Student: The target is a CdiI immunity protein domain-containing protein from Pseudomonas.

Target sequence: MNTEFPELHDFFGAYFHQDWSAEHESAEQVLEAFLAESDVEILKAVQQELSILLGKKKNELELKEYLLKELSCYYSYWNTWEAGEVWLRHIASRLNFTIDSLC

Starting antibody Fv, numbered sequentially along each chain: VH: EVQLVQSGAEVKKPGSSVKVSCKASGGSFRNSTFSWVRQAPGQGLEWMGAIIPLYDDTNYAQKFQGRVTITADESTSTAYMELSSLRSEDTAVYYCARGWIIPWLIIYWGQGTLVTVSS VL: NFMLTQPHSVSESPGKTVTISCTRSSGSTRISLVQWYQQRPGSAPTTVIYEADYRPSGVPDRFSGSIDSSSNSASLTISGLKTEDEADYYCQSADYSTDRGIFGGGTKLTVL

This is the structural model for those sequences.
């Protein structure tokens, strides 16, 4: 359990759990499901924590281990994304766009 | 709606500096990336640099390193670009642009500011 | 840094489909997070595609983007071409390692 980023941990653990690919055809579908299903206050909480995590500027090895071991993220993002930071910034972009469209 | 309104056109002499402002409305100012892109007459778009106000994080194109300063003022929702030691080849339209937290993401564009450098 | 190469010009008739390519120079990095901008004469650019294949609000769905990672290229496709689509089109990506944006040279689209 991650006490520093509880909302990120809940997001990754619920949506990118060990069997996520049995539920969705792609990681992008998983992200779109989260954006569609969540109320705006959950989206804002995840956005805030993600911004803090990105601001820590973890290197790729640190971030890869952190996502799995501390945030329970079981998505192998490196097969599609150049780095974890790039994938996380994509999530942040999608969050900002979605929140702005709801407000 | 997100809008970006830039300061007016300027005529400058070689060796001087110019500071262009970009007033943002709509969306979260601090969770944005503000980029500056210029276009010389008859030429393509050229990326100059960007700032993410949340982190006070700036990145500049190597060509402009040492001559460009990009800043943001959250209290007035305004981004700035200052270019020093102006030359005639700096004559261009300067655009501010806005995206979300990614240093190179651009979704919204300002109207552009013509800066003419002539003696 | 890498370069983004676009054709200098393309042309096609109204109602048809045009594809504009954007090829990253050699390197092992996938071409992701690609943006496409439209610039009509005398106007500021507008974003028609961001993050490879997303459309900003107000951009018609006849504009689409795609990526071919194996060829290190991105494409902008405009179907149902209209005379109002006549413009310069720029692709843009970034050097992830330096967080620096990089523009392609631009493609002039003529609709005849």
């Amino acid at each position: 359990m991650n006490t520093e980023f509880p909302e990120l941990h809940d997001f990754f653990g619920a949506y990118f759990h060990q069997d996520w690919s049995a539920e969705h055809e792609s990681a992008e579908q998983v992200l779109e499901a989260f954006l569609a299903e969540s109320d705006v206050e959950i989206l804002k909480a995840v956005q805030q924590e993600l911004s803090i995590l990105l601001g820590k500027k973890k290197n790729e090895l640190e971030l890869k281990e952190y996502l799995l071991k501390e945030l329970s993220c079981y998505y192998s993002y490196w097969n599609t994304w150049e780095a974890g930071e790039v994938w996380l910034r994509h999530i942040a972009s999608r969050l900002n766009f979605t929140i702005d469209s709801l407000c | 709606e997100v809008q970006l309104v830039q300061s007016g056109a300027e005529v400058k002499k070689p060796g001087s500096s110019v500071k262009v402002s970009c007033k943002a409305s709509g969306g979260s100012f601090r969770n944005s990336t503000f980029s500056w892109v210029r276009q010389a007459p008859g030429q393509g778009l050229e990326w100059m640099g960007a700032i993410i106000p949340l982190y006070d994080d700036t990145n500049y194109a190597q060509k402009f390193q040492g001559r460009v300063t990009i800043t943001a003022d959250e209290s007035t929702s305004t981004a700035y670009m200052e270019l020093s030691s102006l030359r005639s080849e700096d004559t261009a339209v300067y655009y501010c642009a806005r995206g979300w937290i990614i240093p190179w993401l651009i979704i919204y564009w300002g109207q552009g500011t013509l800066v003419t450098v002539s003696s | 840094n890498f370069m983004l190469t676009q054709p200098h010009s393309v042309s096609e008739s109204p109602g048809k489909t045009v594809t504009i390519s954007c090829t990253r120079s050699s390197g092992s990095t996938r071409i992701s997070l690609v943006q496409w901008y439209q610039q009509r004469p005398g106007s500021a650019p507008t974003t028609v595609i961001y993050e490879a294949d997303y459309r900003p609000s107000g951009v018609p769905d006849r504009f689409s983007g795609s990526i071919d990672s194996s060829s290190n290229s991105a494409s902008l496709t405009i179907s149902g071409l209209k005379t109002e689509d006549e413009a310069d089109y720029y692709c843009q990506s970034a050097d992830y390692s330096t967080d620096r944006g990089i523009f392609g040279g631009g493609t002039k689209l003529t609709v005849l």

Tutor: The structures, and every verdict on whether binding improves, declines or holds, are computed rather than measured.

Student: What does light-chain Y54K do in the first trial?

Tutor: It ranks worse than the start, which remains the baseline. Tyrosine hydrogen-bonds to target E28 and lies against H90 and R94. Lysine yields no reliable pose, perhaps because it replaces that ring with a positive charge near an arginine.

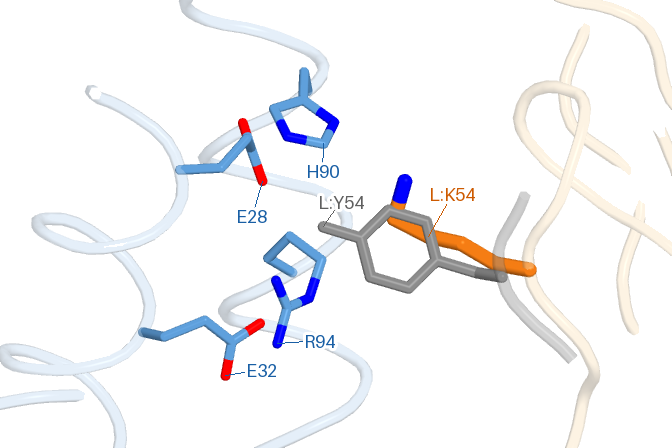
Light-chain Y54K, with the old side chain gray, the new one orange, and target E28, E32, H90 and R94 blue. In every panel, a dashed line is a polar contact in that particular model; a bond that most other predictions lack is treated as absent in the text.

Student: And light-chain R30Q?

Tutor: It scores below the baseline. Arginine rests against target N79 and T80 and hydrogen-bonds to their backbone. The shorter glutamine may not reach, though its placement is uncertain.

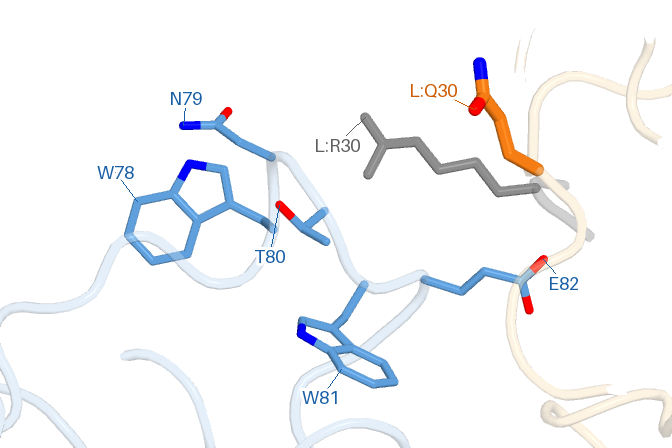
Light-chain R30Q beside target N79, T80 and E82.

Student: What about heavy-chain I102F?

Tutor: It comes out ahead in the prediction and becomes the baseline. Isoleucine at this CDR-H3 position touches target R89, while phenylalanine spans R89 and H90. A flat ring probably suits the flat faces of arginine and histidine.

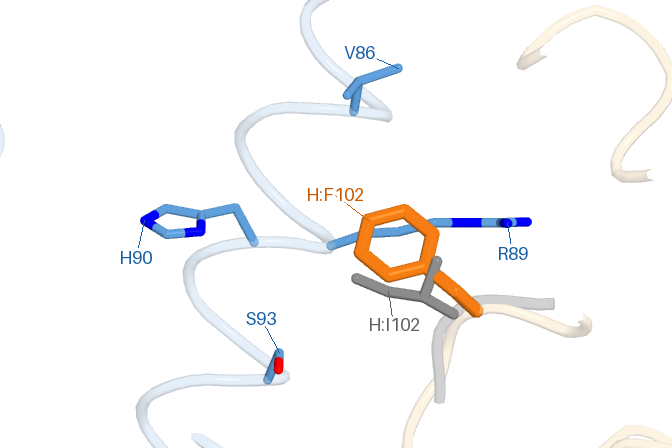
Heavy-chain I102F with target R89 and H90.

Student: Then heavy-chain F102Q, at the same position?

Tutor: That ranks far worse. The ring against target R89 and H90 is gone, and no dependable complex emerges. The site appears to prefer a broad nonpolar surface to a polar amide.

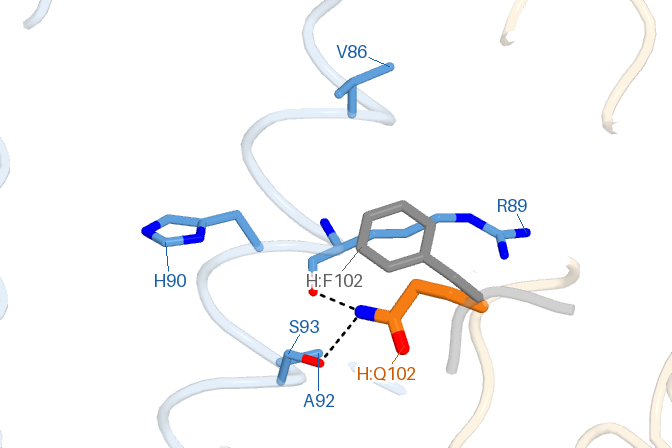
Heavy-chain F102Q near target V86, R89 and H90.

Student: How does heavy-chain Y55I+I101K fare?

Tutor: It falls far behind. Heavy-chain Y55 hydrogen-bonds to the backbone of target S51 and touches G55, while heavy-chain I101 meets target R89 and A92. Lysine might repel that arginine, but with paired substitutions and an uncertain pose, neither can be singled out.

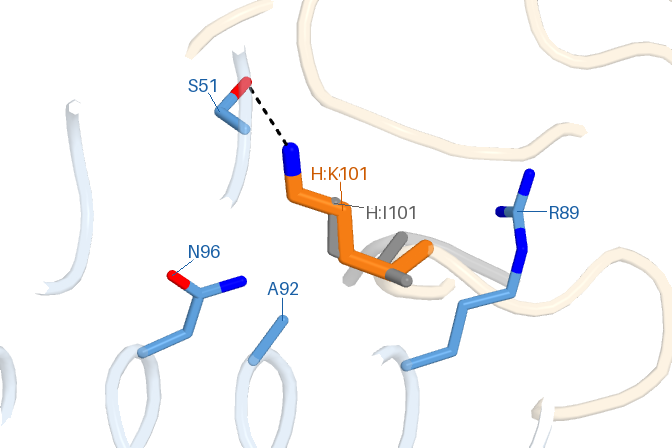
Heavy-chain I101K near target R89, A92 and N96.

Student: And light-chain R30L+Y96L?

Tutor: The pair scores far below the baseline, with no trustworthy pose. Leucine's side chain cannot replace arginine's hydrogen bonds to the backbone of target N79 and T80, and it offers less surface than the tyrosine covering target A83, E85 and V86. Either loss could matter.

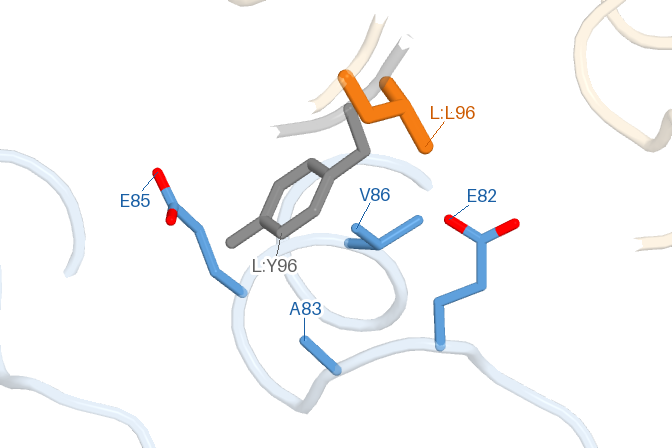
Light-chain Y96L beside target A83, E85 and V86.

Student: What happens with heavy-chain Y55F?

Tutor: It ranks worse. This CDR-H2 substitution removes only a hydroxyl, which suggests that the hydrogen bond to the backbone of target S51 helps in this baseline. The new structure is too uncertain to confirm that.

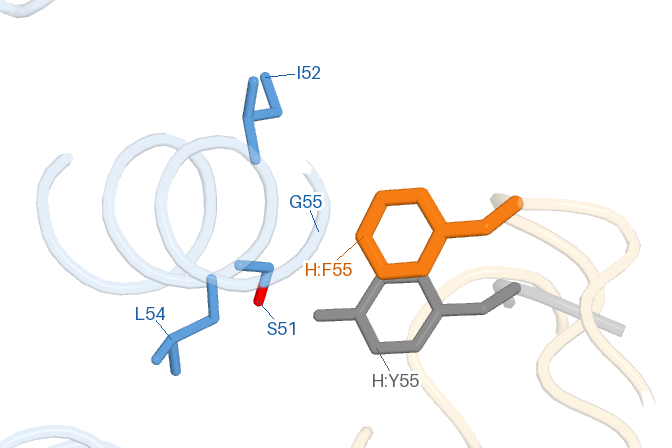
Heavy-chain Y55F with target S51, L54 and G55.

Student: What about heavy-chain L105D + light-chain E51G?

Tutor: It comes out behind, without a convincing pose. The leucine only grazes target S93, whereas the glutamate hydrogen-bonds to H90 and S93. Losing those bonds could hurt, as could putting a charge in leucine's place.

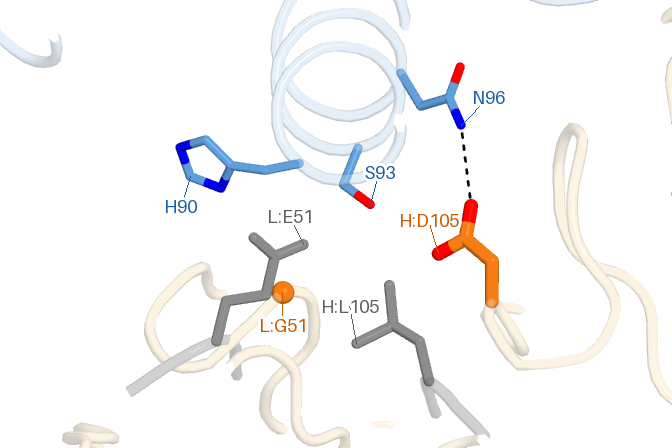
Heavy-chain L105D and light-chain E51G near target H90, S93 and N96.

Student: How does light-chain Y54K do now that heavy-chain F102 is present?

Tutor: It ranks far worse than this baseline. The tyrosine's contacts with target E28, H90 and R94 are again given up, and the pose is again unresolved. The improved CDR-H3 apparently cannot compensate.

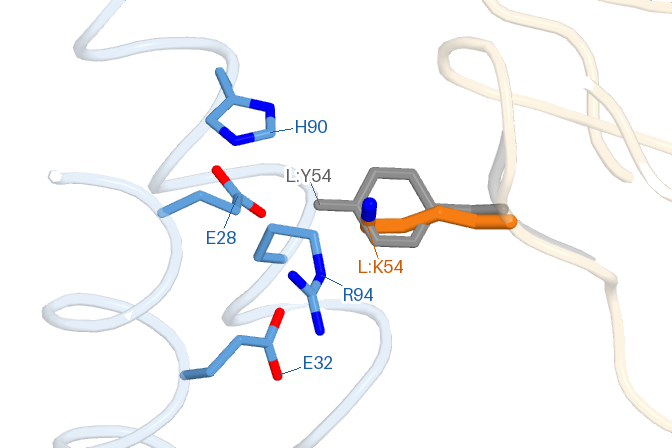
Light-chain Y54K beside target E28, H90 and R94.

Student: And heavy-chain L105G alone?

Tutor: It scores far below the baseline and gives no reliable complex. Leucine's faint contact with target S93 does not explain that. It may support the shape of CDR-H3, which a flexible glycine would loosen.

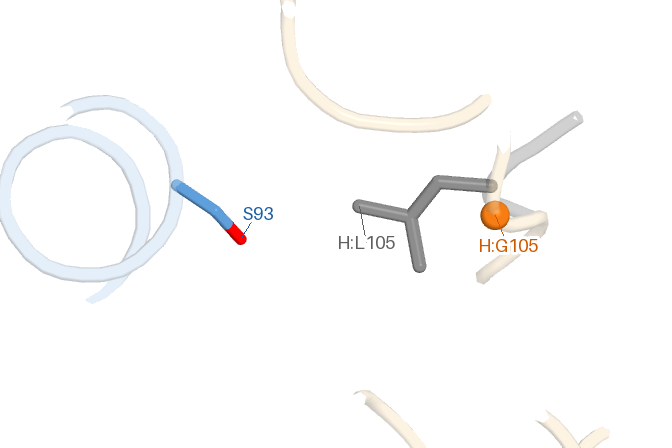
Heavy-chain L105G near target S93.

Student: What does heavy-chain W100Y do?

Tutor: It ranks better and is carried forward. Tryptophan lies against target N96 and F97. Tyrosine keeps both, adds S93 and D100, and hydrogen-bonds to that aspartate. The likely advantage is a ring for packing, tipped with a hydroxyl that can reach the carboxylate.

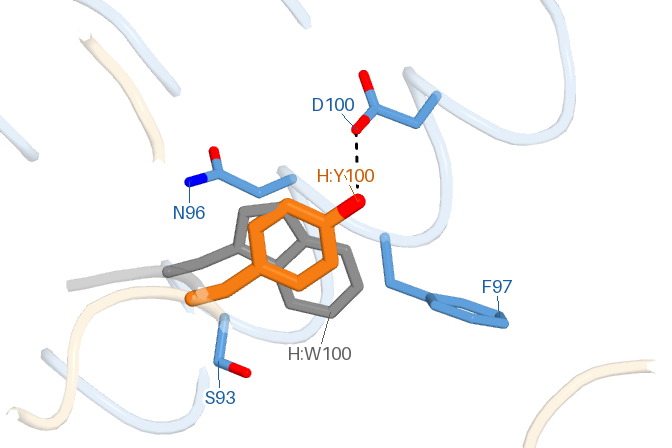
Heavy-chain W100Y with target S93, N96, F97 and D100.

Student: How about heavy-chain N31T + light-chain Y96L?

Tutor: That comes out behind. In CDR-H1, threonine loses the asparagine's backbone hydrogen bond to target N96. In CDR-L3, tyrosine covers target E82, A83, E85 and V86 and hydrogen-bonds to E85, while leucine merely brushes E82. The trial cannot separate these losses.

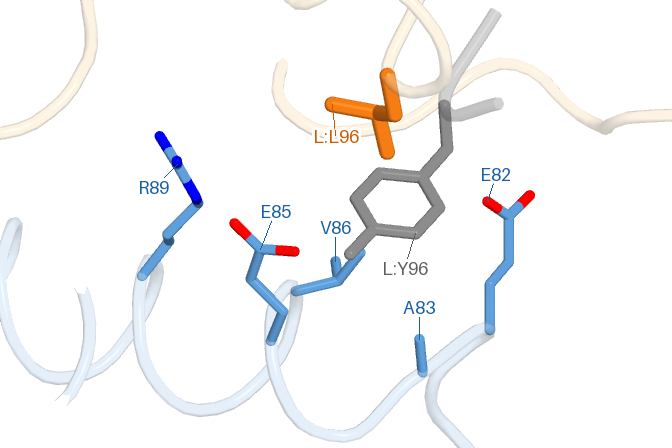
Light-chain Y96L near target E82, A83, E85 and V86.

Student: And heavy-chain D57E+I101D?

Tutor: It scores above the baseline, and both substitutions stay. The longer glutamate keeps the salt bridge to target K57 and adds one to R89, despite approaching the negative E85. The aspartate retains isoleucine's packing with target A92 and S93, hydrogen-bonds to N96 and the S93 backbone, and bonds to R89 through its own backbone.

Either substitution could be the better match for this polar surface. Heavy-chain Y55 also trades its hydrogen bond to target S51 for packing against S51 and L54 and a backbone bond to K57.

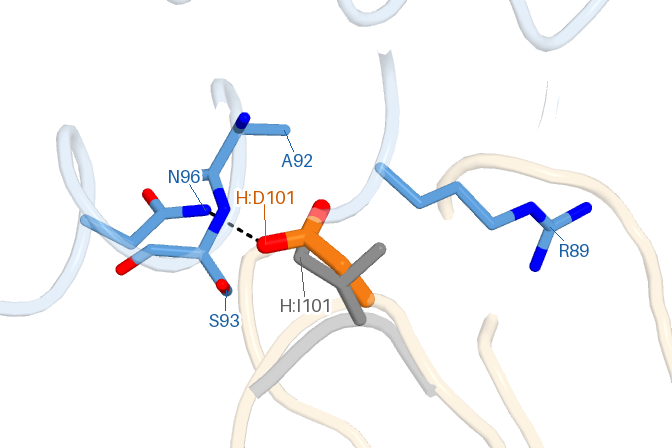
Heavy-chain I101D with target R89, A92, S93 and N96.

Student: What comes of light-chain S32Q+Y50L?

Tutor: The pair ranks better and becomes the baseline. In CDR-L1, glutamine reaches target W81, where serine has no lasting contact. In the framework, leucine gives up tyrosine's hydrogen bond to target R94 but stays against F97.

Light-chain E51 and Y54 now touch target F97 too, although that tyrosine leaves target E28 and R94. Better packing around the target's aromatic residues may explain the gain, but neither substitution is tested alone.

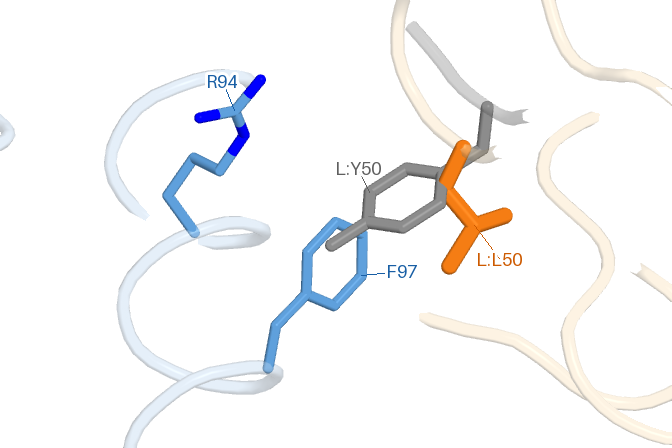
Light-chain Y50L beside target R94 and F97.

Student: And light-chain E51L?

Tutor: It scores below the baseline. This CDR-L2 glutamate hydrogen-bonds to target H90 and S93 and forms a salt bridge with R94. Leucine still touches H90 and R94, so filling the space seems a poor replacement for those polar bonds.

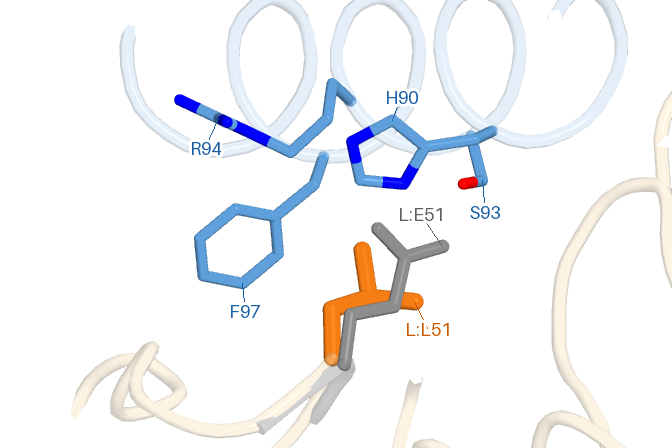
Light-chain E51L with target H90, S93, R94 and F97.

Student: What about heavy-chain Y100N + light-chain T29K?

Tutor: It comes out behind in the prediction. Lysine keeps threonine's contact with target E82 and adds a salt bridge there. Asparagine, however, holds only target N96, losing F97 and D100. The missing tyrosine probably outweighs the new charge pair.

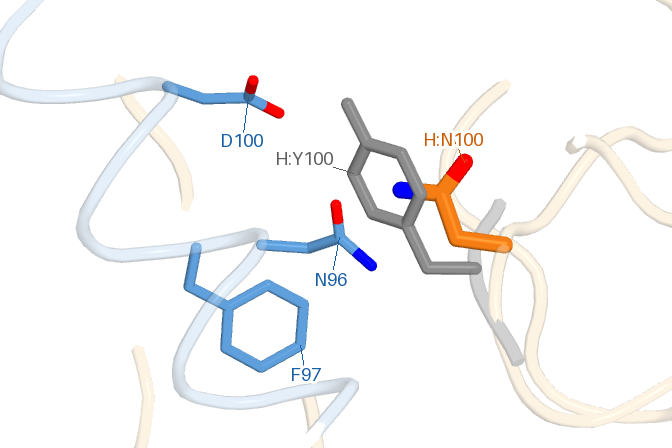
Heavy-chain Y100N near target N96, F97 and D100.

Student: How does heavy-chain Y55T fare?

Tutor: It ranks far worse. Tyrosine lies against target S51, L54 and R89, with a backbone hydrogen bond to K57, while threonine makes no consistent contact. It is probably too short to span this patch.

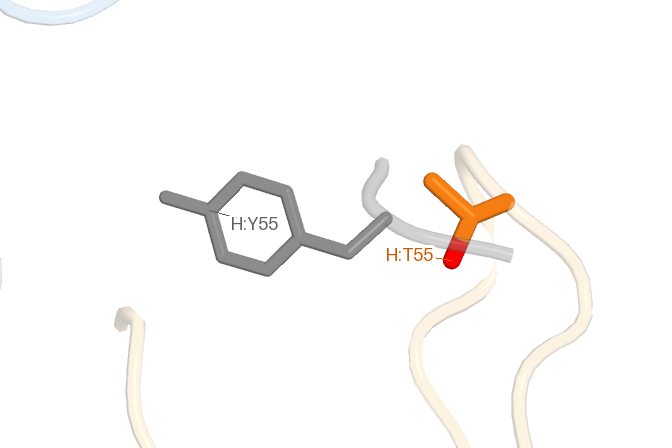
Heavy-chain Y55T, with the old binder laid onto the new pose and no target residue close enough to draw.

Student: And heavy-chain D101T+F102T?

Tutor: That scores far below the baseline. Heavy-chain T101 keeps only the backbone bond to target R89, losing A92, S93 and N96. Heavy-chain T102 touches target R89 but misses V86 and H90. Polar bonds and aromatic packing disappear together, so their shares are unknown.

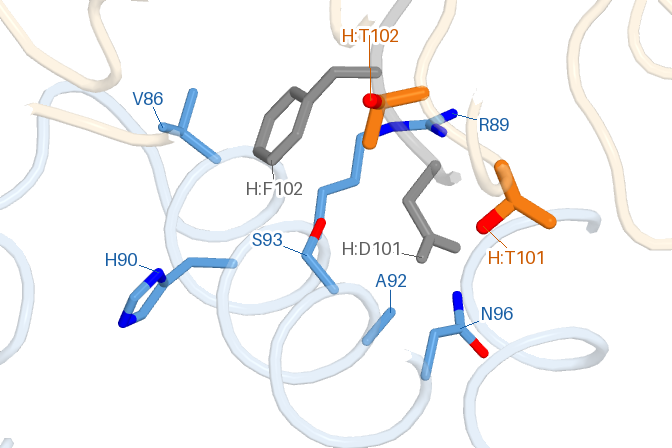
Heavy-chain D101T+F102T with target V86, R89, H90, A92, S93 and N96.

Student: Which design ranks best overall?

Tutor: The one carrying heavy-chain D57E+W100Y+I101D+I102F and light-chain S32Q+Y50L. It ranks far better than the start, and its interface is predicted with confidence.

Its sequence: VH: EVQLVQSGAEVKKPGSSVKVSCKASGGSFRNSTFSWVRQAPGQGLEWMGAIIPLYDETNYAQKFQGRVTITADESTSTAYMELSSLRSEDTAVYYCARGYDFPWLIIYWGQGTLVTVSS VL: NFMLTQPHSVSESPGKTVTISCTRSSGSTRIQLVQWYQQRPGSAPTTVILEADYRPSGVPDRFSGSIDSSSNSASLTISGLKTEDEADYYCQSADYSTDRGIFGGGTKLTVL

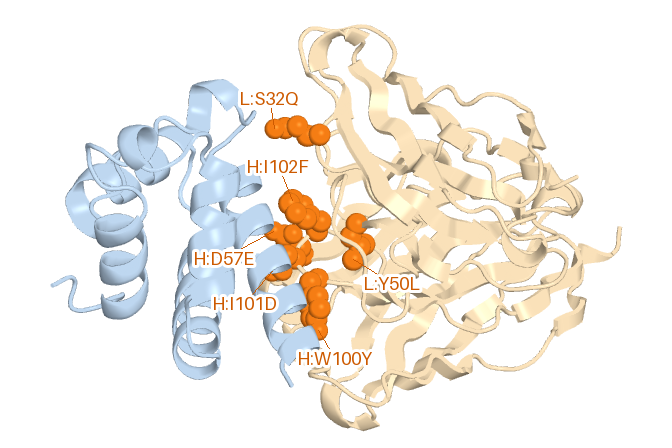
The final complex, with the target pale blue, the binder pale orange and side chains that differ from the start as orange spheres.

Student: So what does this target want from a binder?

Tutor: The predictions favor rings and well-placed acids along the target helix from V86 to D100. Heavy-chain F102 covers target V86, R89 and H90, while heavy-chain Y100 meets target F97 and bonds to D100. Heavy-chain D101 bonds to target S93 and N96, and light-chain E51 to target H90, S93 and R94.

Around that core, they favor tyrosine at heavy-chain 55, glutamate at heavy-chain 57 for target K57 and R89, and arginine at light-chain 30 for the backbone of target T80. Light-chain Q32 and L50 meet target W81 and F97, though they, like the two heavy-chain acids, are supported only as a pair.

The predictions argue against swapping interface rings for small or flexible side chains, including light-chain Y54 and, less certainly, Y96. They also disfavor leucine at light-chain 51 and glycine at heavy-chain 105, where even a side chain with little target contact appears to matter.